Mutating an antibody Fv against Legionella pneumophila ribonuclease H

The starting design is an antibody Fv that sits across two neighbouring features of ribonuclease H from Legionella pneumophila: a pair of strands joined by a short loop, and a helix near the C-terminus. VH covers the loop and the beginning of the helix, while VL lies farther along the helix.

Target: MKVEIYTDGACKGNPGPGGWGVLLRYNGREKTLHGGEAQTTNNRMELMAAIKGLEALKRPCEVDLYTDSQYLQQGMKEWIKTWKRNGWRNSKKELVKNAELWKSLDNLASIHNIHWHWVKGHSGHLENDLVDALANLGIEELS

Starting design: VH: QVQLQESGPGLVKPSETLSLTCTVSGFSMSGAFWHWVRQAPGKGLEWLGVIDYGGDTDYNTPFTSRLTISVDTSKNQFSLKLSSVTAADTAVYYCARLRAFFYDHWGQGTLVTVSS VL: EIVLTQSPDFQSVTPKEKVTITCRASQSINILLHWYQQKPDQSPKLLIKHAKTLASGIPSRFSGSGSGTDFTLTINSLEAEDAATYYCQQNDDGVTTFGQGTKLEIK

Predicted complex (target, then binder):
């Protein structure tokens, strides 16, 4: 089963109120997800969007996942290899920021066949505009 | 530059079948939803139905017995057939592309008149 | 079926005035409400997508607001070229519905 997932995170202040948005496209249908957290960071919301999108899948899928998060890009391309070998710790022997979310994402990546697409933010793509608006809706709903 | 172009007869006799084709150029049909919408003279927009790249359809309830939408992905085309037409089916017919829940491209529309 | 109800059906307005058009959905569609302008003998033209995001090339005098069930299209400082019929549209459940339309005329 082939799925497209578009994700975005947003945060007012860093830290501050944040939100996430997801668009799923599969089998002739589109669905959206969104949510918010009162005190969070932009990086956490970017991770949360990807996780929530993948968790919505009911079975193992072939996934094209689109995000503008450089944090997610660097983590999946570079950092996760080292973190898995060293128990998810930085050079000070402390757990890396968002370790629990990174572990969740790594597990989802072992279940699904994920093709990551690293897009530039605000590039005029229809799907990216929507997930940005959904992330902001998640923030607005917190008050 | 995505373009949608409706083609087909502009005059159809009552009780016959209205048949239109939309040709899609400048774009693959995958990843989007392909709709037919019509507008009777002086009236509002009326959704007829949709087909996706895989051939799955959904039709507006009043048309389910008369409407068939089909797709030919090798030609980048999708088509409309509306059987047993009456004067009430006289309208401008639009094909349109839907993505992210809105129509981002419309054909220019073609007037189909149902008359003897 | 999600029903969209526009108000008003018709409005005669003076140039440079502010115009508001409302669209009410019969159930929540979050932000998935879109606005189109249609002039005689033309295809609909997208003005606003996802409740409030201005489409490319649309003048900033147009704005949209709302979420859930209640949505508004606003034209600040109306111009003569804005005389047209306006439609709201949704496709949240995969089935498209349009509002009945709002015709704007210039006095």
């Amino acid at each position: 089963m082939k799925v497209e997932i578009y994700t975005d995170g947003a945060c007012k202040g860093n830290p501050g109120p944040g939100g996430w948005g997801v668009l799923l496209r599969y089998n002739g249908r589109e669905k959206t997800l969104h949510g918010g957290e009162a005190q969070t960071t932009n990086n956490r919301m970017e991770l949360m969007a990807a996780i929530k999108g993948l968790e919505a899948l009911k079975r193992p899928c072939e996934v094209d996942l689109y995000t503008d998060s450089q944090y997610l890009q660097q983590g999946m391309k570079e950092w996760i290899k080292t973190w898995k070998r060293n128990g998810w710790r930085n050079s000070k022997k402390e757990l890396v920021k968002n370790a629990e979310l990174w572990k969740s994402l790594d597990n989802l990546a072992s279940i699904h066949n994920i093709h990551w697409h690293w897009v530039k933010g605000h590039s005029g793509h229809l799907e990216n505009d929507l997930v940005d608006a959904l992330a902001n809706l998640g923030i607005e709903e917190l008050s | 530059q995505v373009q949608l172009q409706e083609s087909g007869p502009g005059l159809v006799k009552p009780s016959e079948t209205l048949s239109l084709t939309c040709t899609v150029s400048g774009f693959s049909m995958s990843g989007a939803f392909w709709h037919w919408v019509r507008q009777a003279p002086g009236k509002g927009l009326e959704w007829l139905g949709v087909i996706d790249y895989g051939g799955d359809t959904d039709y507006n309830t009043p048309f389910t017995s008369r409407l068939t939408i089909s797709v030919d992905t090798s030609k980048n085309q999708f088509s409309l057939k509306l059987s047993s037409v009456t004067a009430a089916d006289t309208a401008v017919y639009y094909c349109a592309r839907l993505r992210a829940f809105f129509y981002d491209h419309w054909g220019q529309g073609t007037l189909v008149t149902v008359s003897s | 079926e999600i029903v969209l109800t526009q108000s008003p059906d018709f409005q005669s307005v003076t140039p440079k005035e502010k115009v508001t058009i409302t669209c009410r959905a019969s159930q929540s569609i979050n932000i998935l409400l879109h606005w189109y302008q249609q002039k005689p003998d033309q295809s609909p033209k997208l003005l606003i997508k996802h409740a409030k995001t201005l489409a490319s090339g649309i003048p900033s005098r147009f704005s949209g607001s709302g979420s859930g069930t209640d949505f508004t299209l606003t034209i600040n400082s109306l111009e003569a070229e804005d005389a047209a019929t306006y439609y709201c549209q949704q496709n949240d459940d995969g089935v498209t519905t349009f509002g009945q339309g709002t015709k704007l005329e210039i006095k």

Residues are numbered sequentially along each chain; those marked VH or VL belong to the binder, and all others to the target. Every structure and outcome here is a computed prediction, with no experimental test behind it.

VH F33 and VH D52 meet the target loop around G28. CDR-H3 occupies the middle of the site, making backbone hydrogen bonds to E30, a salt bridge to E127 and nonpolar contacts with L126 and L130. VL I31 rests against A133, L134 and L137. Each mutant is compared with the baseline, meaning the best design so far.

Is the binder with VH A100Y predicted to be weaker or stronger? Much weaker. This CDR-H3 alanine lies against L126 while its backbone hydrogen-bonds to E30. With tyrosine, the Fv cannot be placed reliably on the target, which suggests that a backbone held so close leaves no room for a large ring. Alanine stays.

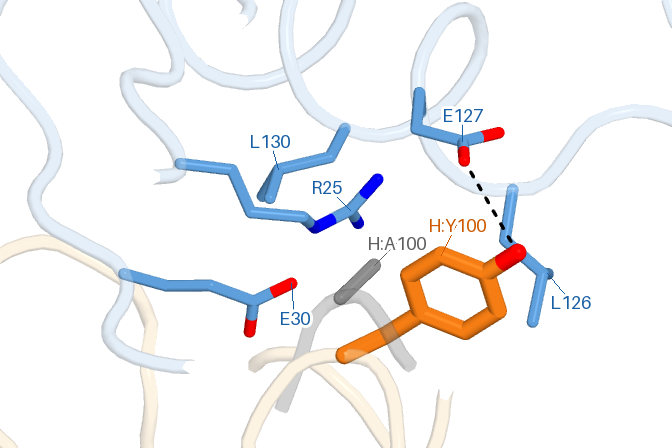
VH A100Y, with the old side chain in gray, the new one in orange and target residues R25, E30, L126, E127 and L130 in blue. Only one of the repeated predictions is pictured each time, with dashes for its possible hydrogen bonds; the text counts only contacts that most of the models share.

Is predicted binding enhanced by VH F33N? Yes, greatly, and this mutant becomes the baseline. In CDR-H1, phenylalanine lies across G28, R29 and E30; asparagine still touches the first two and adds a hydrogen bond to the G28 backbone. Nearby, VH D52 leaves G28 for contact with N27 and a salt bridge with R29. A compact side chain probably fits this tight turn better than a rigid ring.

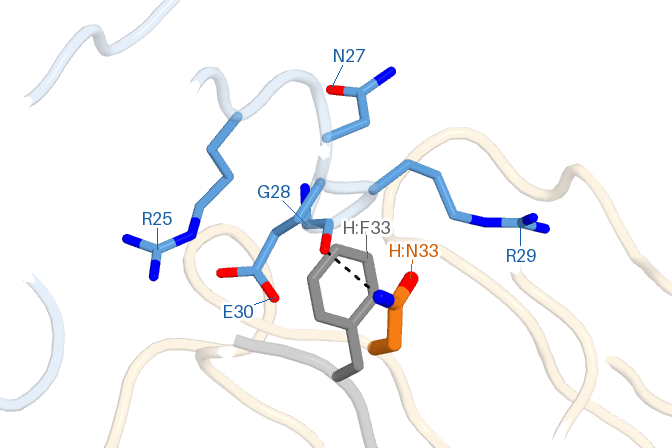
VH F33N beside target residues R25, N27, G28, R29 and E30.

Relative to the baseline, would VH D58L be expected to raise or lower binding? Raise it, most likely, so the baseline is now VH F33N/D58L. The CDR-H2 aspartate forms a salt bridge with R29, whereas leucine only grazes that arginine. The contacts alone do not explain the gain. One possibility is that, with VH D52 also pairing with R29, a second carboxylate does not repay the cost of shedding its water.

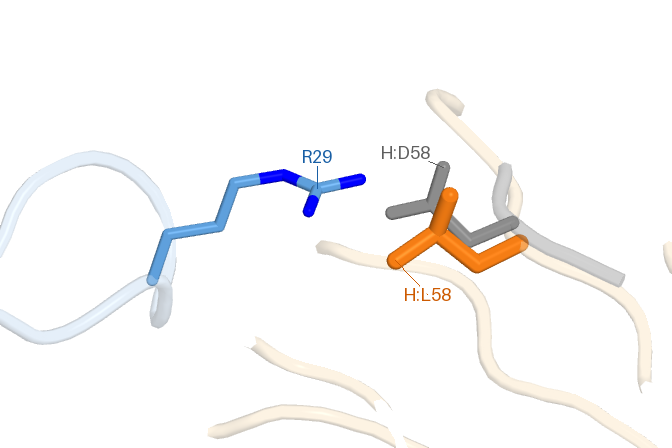
VH D58L beside target residue R29.

Weaker or stronger in the model: the binder with the reversion VH N33F? Far weaker, and asparagine is retained. The ring spreads over G28, R29 and E30 again, but the hydrogen bond to G28 goes. VH D52 also loses its hold on N27 and R29, and VH Y53 its backbone hydrogen bond with N27. The ring seems to gain its extra contact at its neighbours' expense.

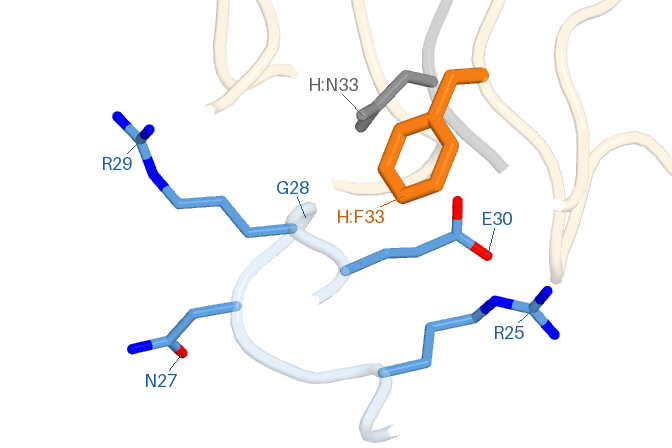
VH N33F with target residues R25, N27, G28, R29 and E30.

Does VL T53L enhance computed binding? No, it is essentially unaltered. This CDR-L2 threonine has no consistent contact with the target, and leucine only brushes D129, while VL K49 loses its close packing against that residue. A larger nonpolar group apparently has little to gain at this charged edge, and the baseline stands.

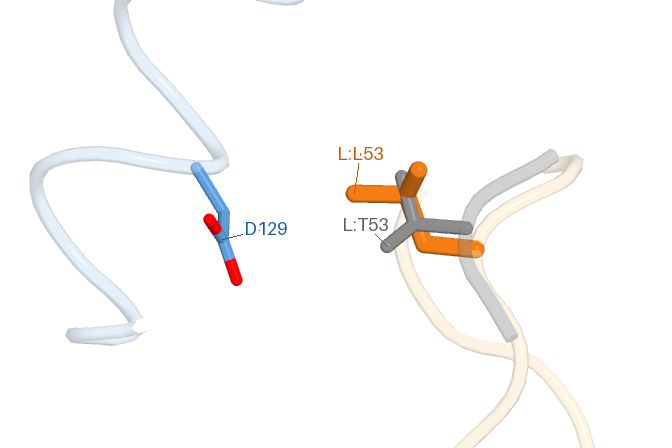
VL T53L near target residue D129.

Would VH L98Y be expected to raise or lower binding? Lower it, most likely, so leucine stays. Both side chains make only marginal contact with E30 from CDR-H3. The losses appear elsewhere: the VH D52 salt bridge with R29, the VH Y53 backbone bond with N27 and the VH F101 contact with K31. The bulkier tyrosine may nudge the surrounding binder loops out of position.

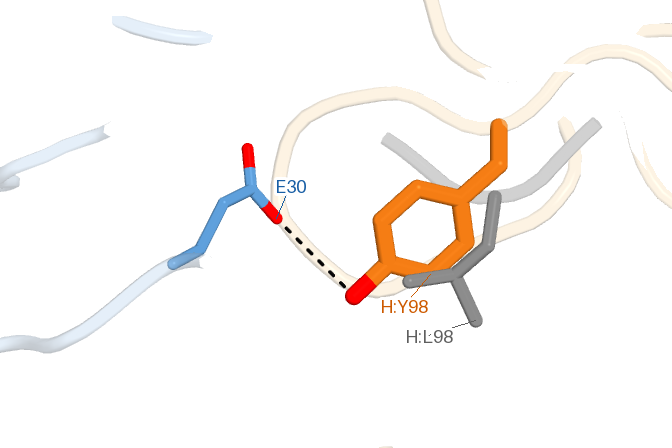
VH L98Y near target residue E30.

Is the binder with VL K49M modelled as weaker or stronger? Neither, and the mutation is not kept. The framework lysine lies against D129 and forms a salt bridge with it. Methionine, similar in length but uncharged, merely skims L126, and VH R99 loses its contact with that leucine. The salt bridge seems to contribute little overall, as is common where water competes for the charges.

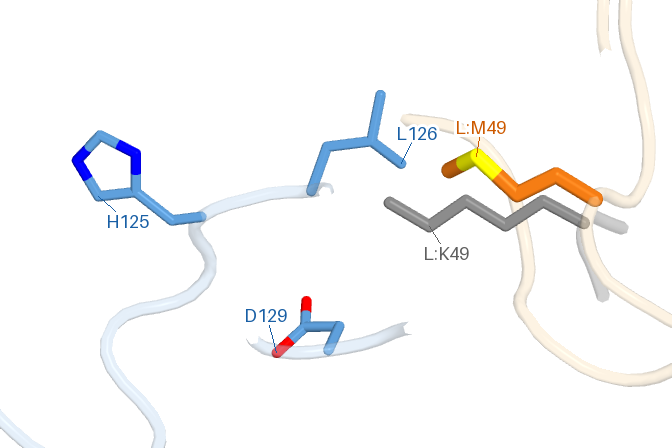
VL K49M with target residues H125, L126 and D129.

Is predicted binding enhanced by VH F101W? No, it is sharply diminished. At the centre of CDR-H3, phenylalanine fits against E30, K31, T32 and L130, with its backbone hydrogen-bonded to E30. The tryptophan mutant yields no dependable bound structure and is set aside. Its double ring is probably too large for the space between strand and helix.

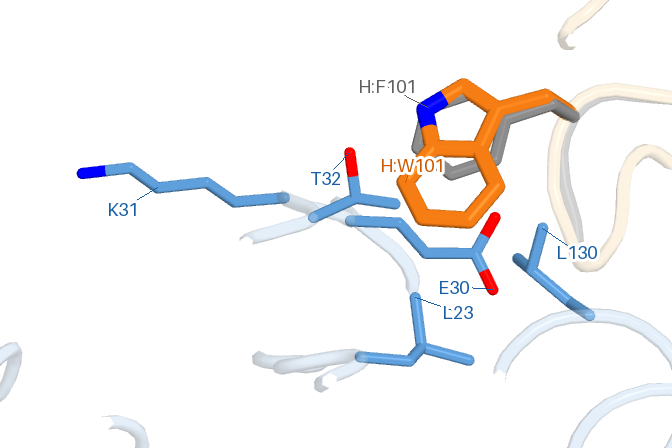
VH F101W, laid onto the baseline's pose, with target residues L23, E30, K31, T32 and L130.

Compared with the baseline, should we expect VH N33H to raise or lower binding? Lower it, by a wide margin, so asparagine remains. Histidine preserves the hydrogen bond to the G28 backbone but no longer nestles against that glycine. As with phenylalanine, VH D52 and VH Y53 lose contacts with N27, and the VH D52 salt bridge with R29 breaks. The hydrogen bond appears insufficient when a ring comes with it.

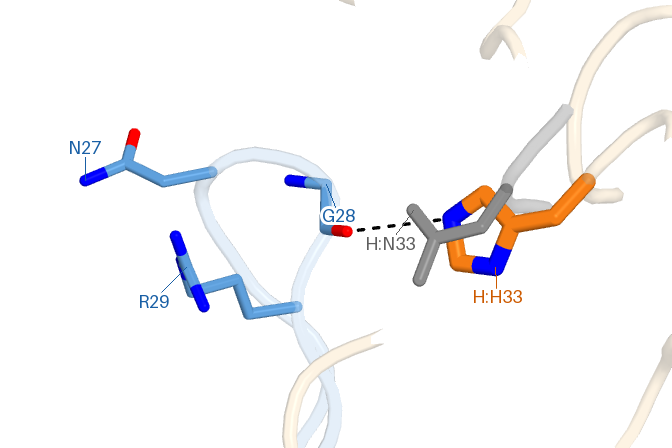
VH N33H beside target residues N27, G28 and R29.

Weaker or stronger, by prediction: the binder with VH F101M? Much stronger, making VH F33N/D58L/F101M the baseline. Methionine keeps the backbone bond to E30 and the contacts with E30 and K31, but gives up T32 and L130. VH D52 now hydrogen-bonds to the backbones of N27 and G28 in place of its R29 salt bridge, and VH Y53 releases N27. A slimmer, flexible side chain may let VH settle more comfortably against the loop.

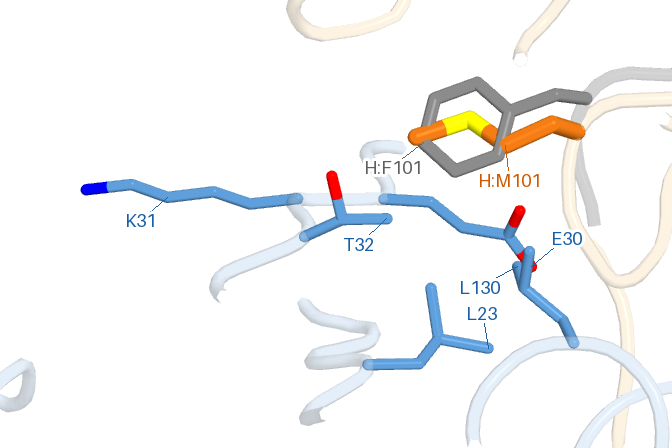
VH F101M with target residues L23, E30, K31, T32 and L130.

Does VH D52N enhance modelled binding? No, it is about the same, and aspartate stays. In CDR-H2, asparagine still touches G28 but lacks the aspartate's hydrogen bonds to the N27 and G28 backbones. Meanwhile VH L58 comes against R29 and VL D93 forms a hydrogen bond to Y26, gains that may offset the loss.

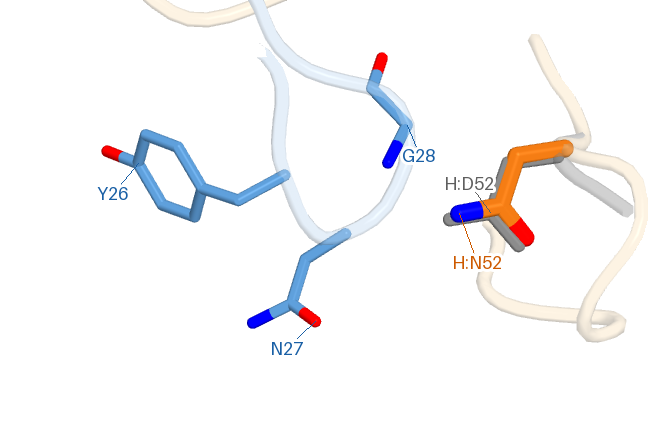
VH D52N beside target residues Y26, N27 and G28.

Would VH N33L be expected to raise or lower binding? Neither; binding is likely unchanged, and the baseline holds. Leucine trades the hydrogen bond to G28 for contact with R25, G28, R29 and E30, while VH D52 loses packing against N27 and VH L98 against E30. The hydrogen bond is thus dispensable in this baseline. Taken with phenylalanine and histidine, this suggests that shape matters more than polarity here, since leucine and asparagine branch alike and have no ring.

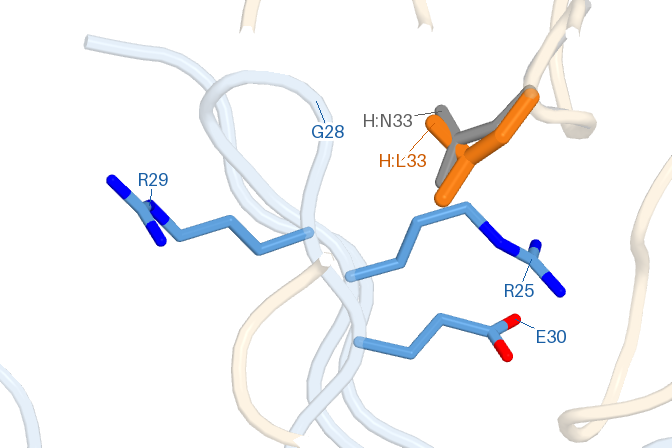
VH N33L with target residues R25, G28, R29 and E30.

Is the binder with VL H50Y computed to be weaker or stronger? Neither. Histidine and tyrosine both rest on L130 from CDR-L2, and no other contacts change. Either ring seems to cover this nonpolar spot on the helix adequately, and histidine is kept.

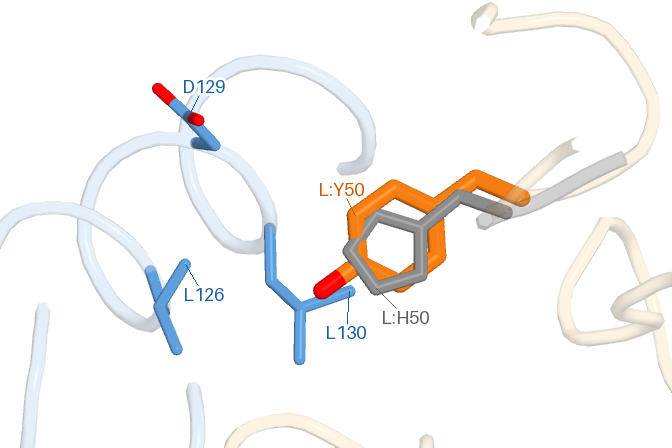
VL H50Y with target residues L126, D129 and L130.

Is predicted binding enhanced by VL G94E? No, it is greatly diminished, and glycine stays. This CDR-L3 glycine scarcely reaches G28 and R29, whereas glutamate forms a salt bridge with R29. VH D52 also pairs with R29 and VH Y53 regains its bond to N27, but VH D52 loses its hydrogen bonds to the N27 and G28 backbones, and VH G31 its backbone bond to R25. The added charge pairs may come at the price of a poorer seating for VH.

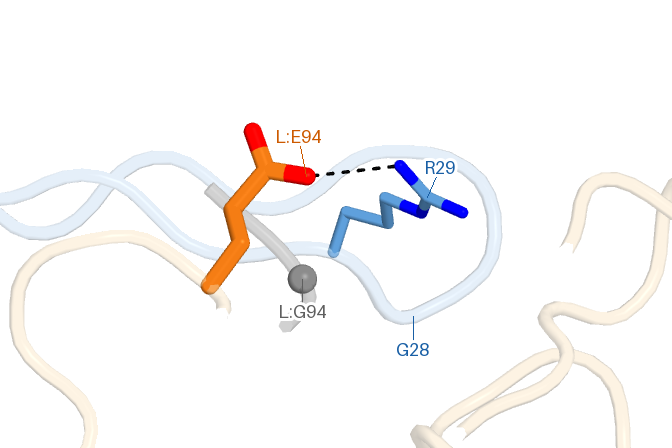
VL G94E beside target residues G28 and R29.

Relative to the baseline, is VH D52S expected to raise or lower binding? Neither, most likely, and it is not carried forward. The shorter serine hardly reaches N27 and G28 and makes neither of the aspartate's hydrogen bonds to them. Together with the asparagine mutant, this implies that neither the charge nor those bonds are essential.

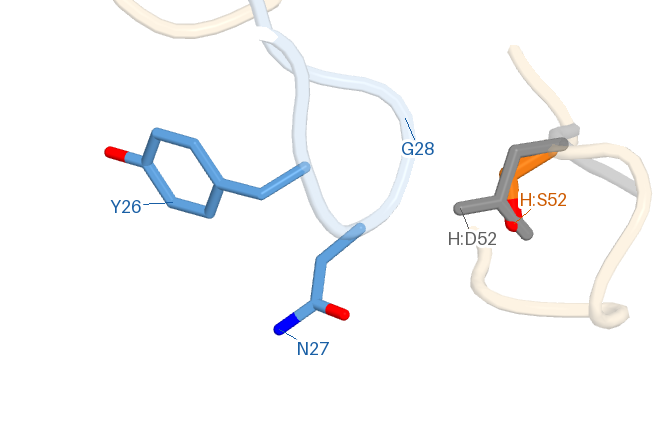
VH D52S with target residues Y26, N27 and G28.

Weaker or stronger in the model: the binder with VH A32Y? Far weaker, so alanine remains. Neither CDR-H1 residue engages the target much, with alanine just reaching R25 and tyrosine just reaching E127. However, VH N33 loses its hydrogen bond to the G28 backbone and VH D52 its bond to the N27 backbone. The large ring probably displaces these neighbours from the loop.

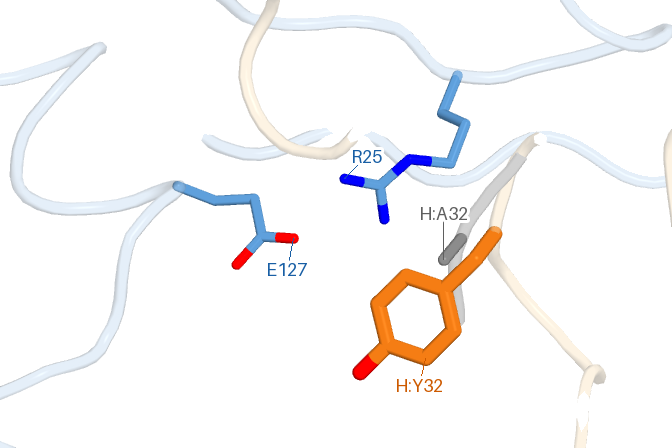
VH A32Y near target residues R25 and E127.

The best design overall is VH F33N/D58L/F101M with VL unchanged. It is predicted to bind far more strongly than the starting design, and its interface is modelled with confidence.

Final design: VH: QVQLQESGPGLVKPSETLSLTCTVSGFSMSGANWHWVRQAPGKGLEWLGVIDYGGDTLYNTPFTSRLTISVDTSKNQFSLKLSSVTAADTAVYYCARLRAMFYDHWGQGTLVTVSS VL: EIVLTQSPDFQSVTPKEKVTITCRASQSINILLHWYQQKPDQSPKLLIKHAKTLASGIPSRFSGSGSGTDFTLTINSLEAEDAATYYCQQNDDGVTTFGQGTKLEIK

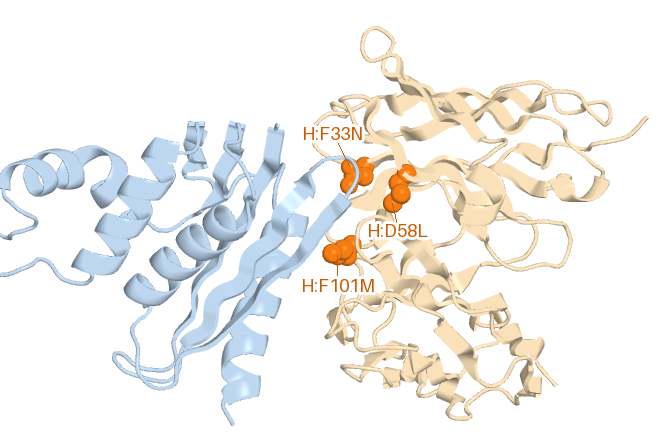
The whole final complex, with the target in pale blue, the binder in pale orange and the side chains of VH N33, VH L58 and VH M101 as orange spheres.

Against this target, the predictions favor a binder that fits closely around the N27 to E30 turn without crowding it. CDR-H3 carries the centre of the interface, where the backbones of VH A100 and VH M101 bond to E30, VH R99 pairs with E127, and VH F102 helps cover L126. Small alanine is preferred at VH 100 and flexible methionine at VH 101. Beside the loop, VH 33 does best with a compact, branched residue such as asparagine or leucine, and VH 58 prefers leucine to aspartate. Along the helix, VL I31 and a ring at VL 50 cover nonpolar surface, while VH 52, VL 49 and VL 53 tolerate the alternatives tried.

The predictions disfavor aromatic rings at VH 32, VH 33, VH 98, VH 100 and VH 101, as well as glutamate in place of VL G94. Extra salt bridges to R29 are a poor guide to modelled affinity, which seems to depend more on side chains slim enough to let VH sit close to the target.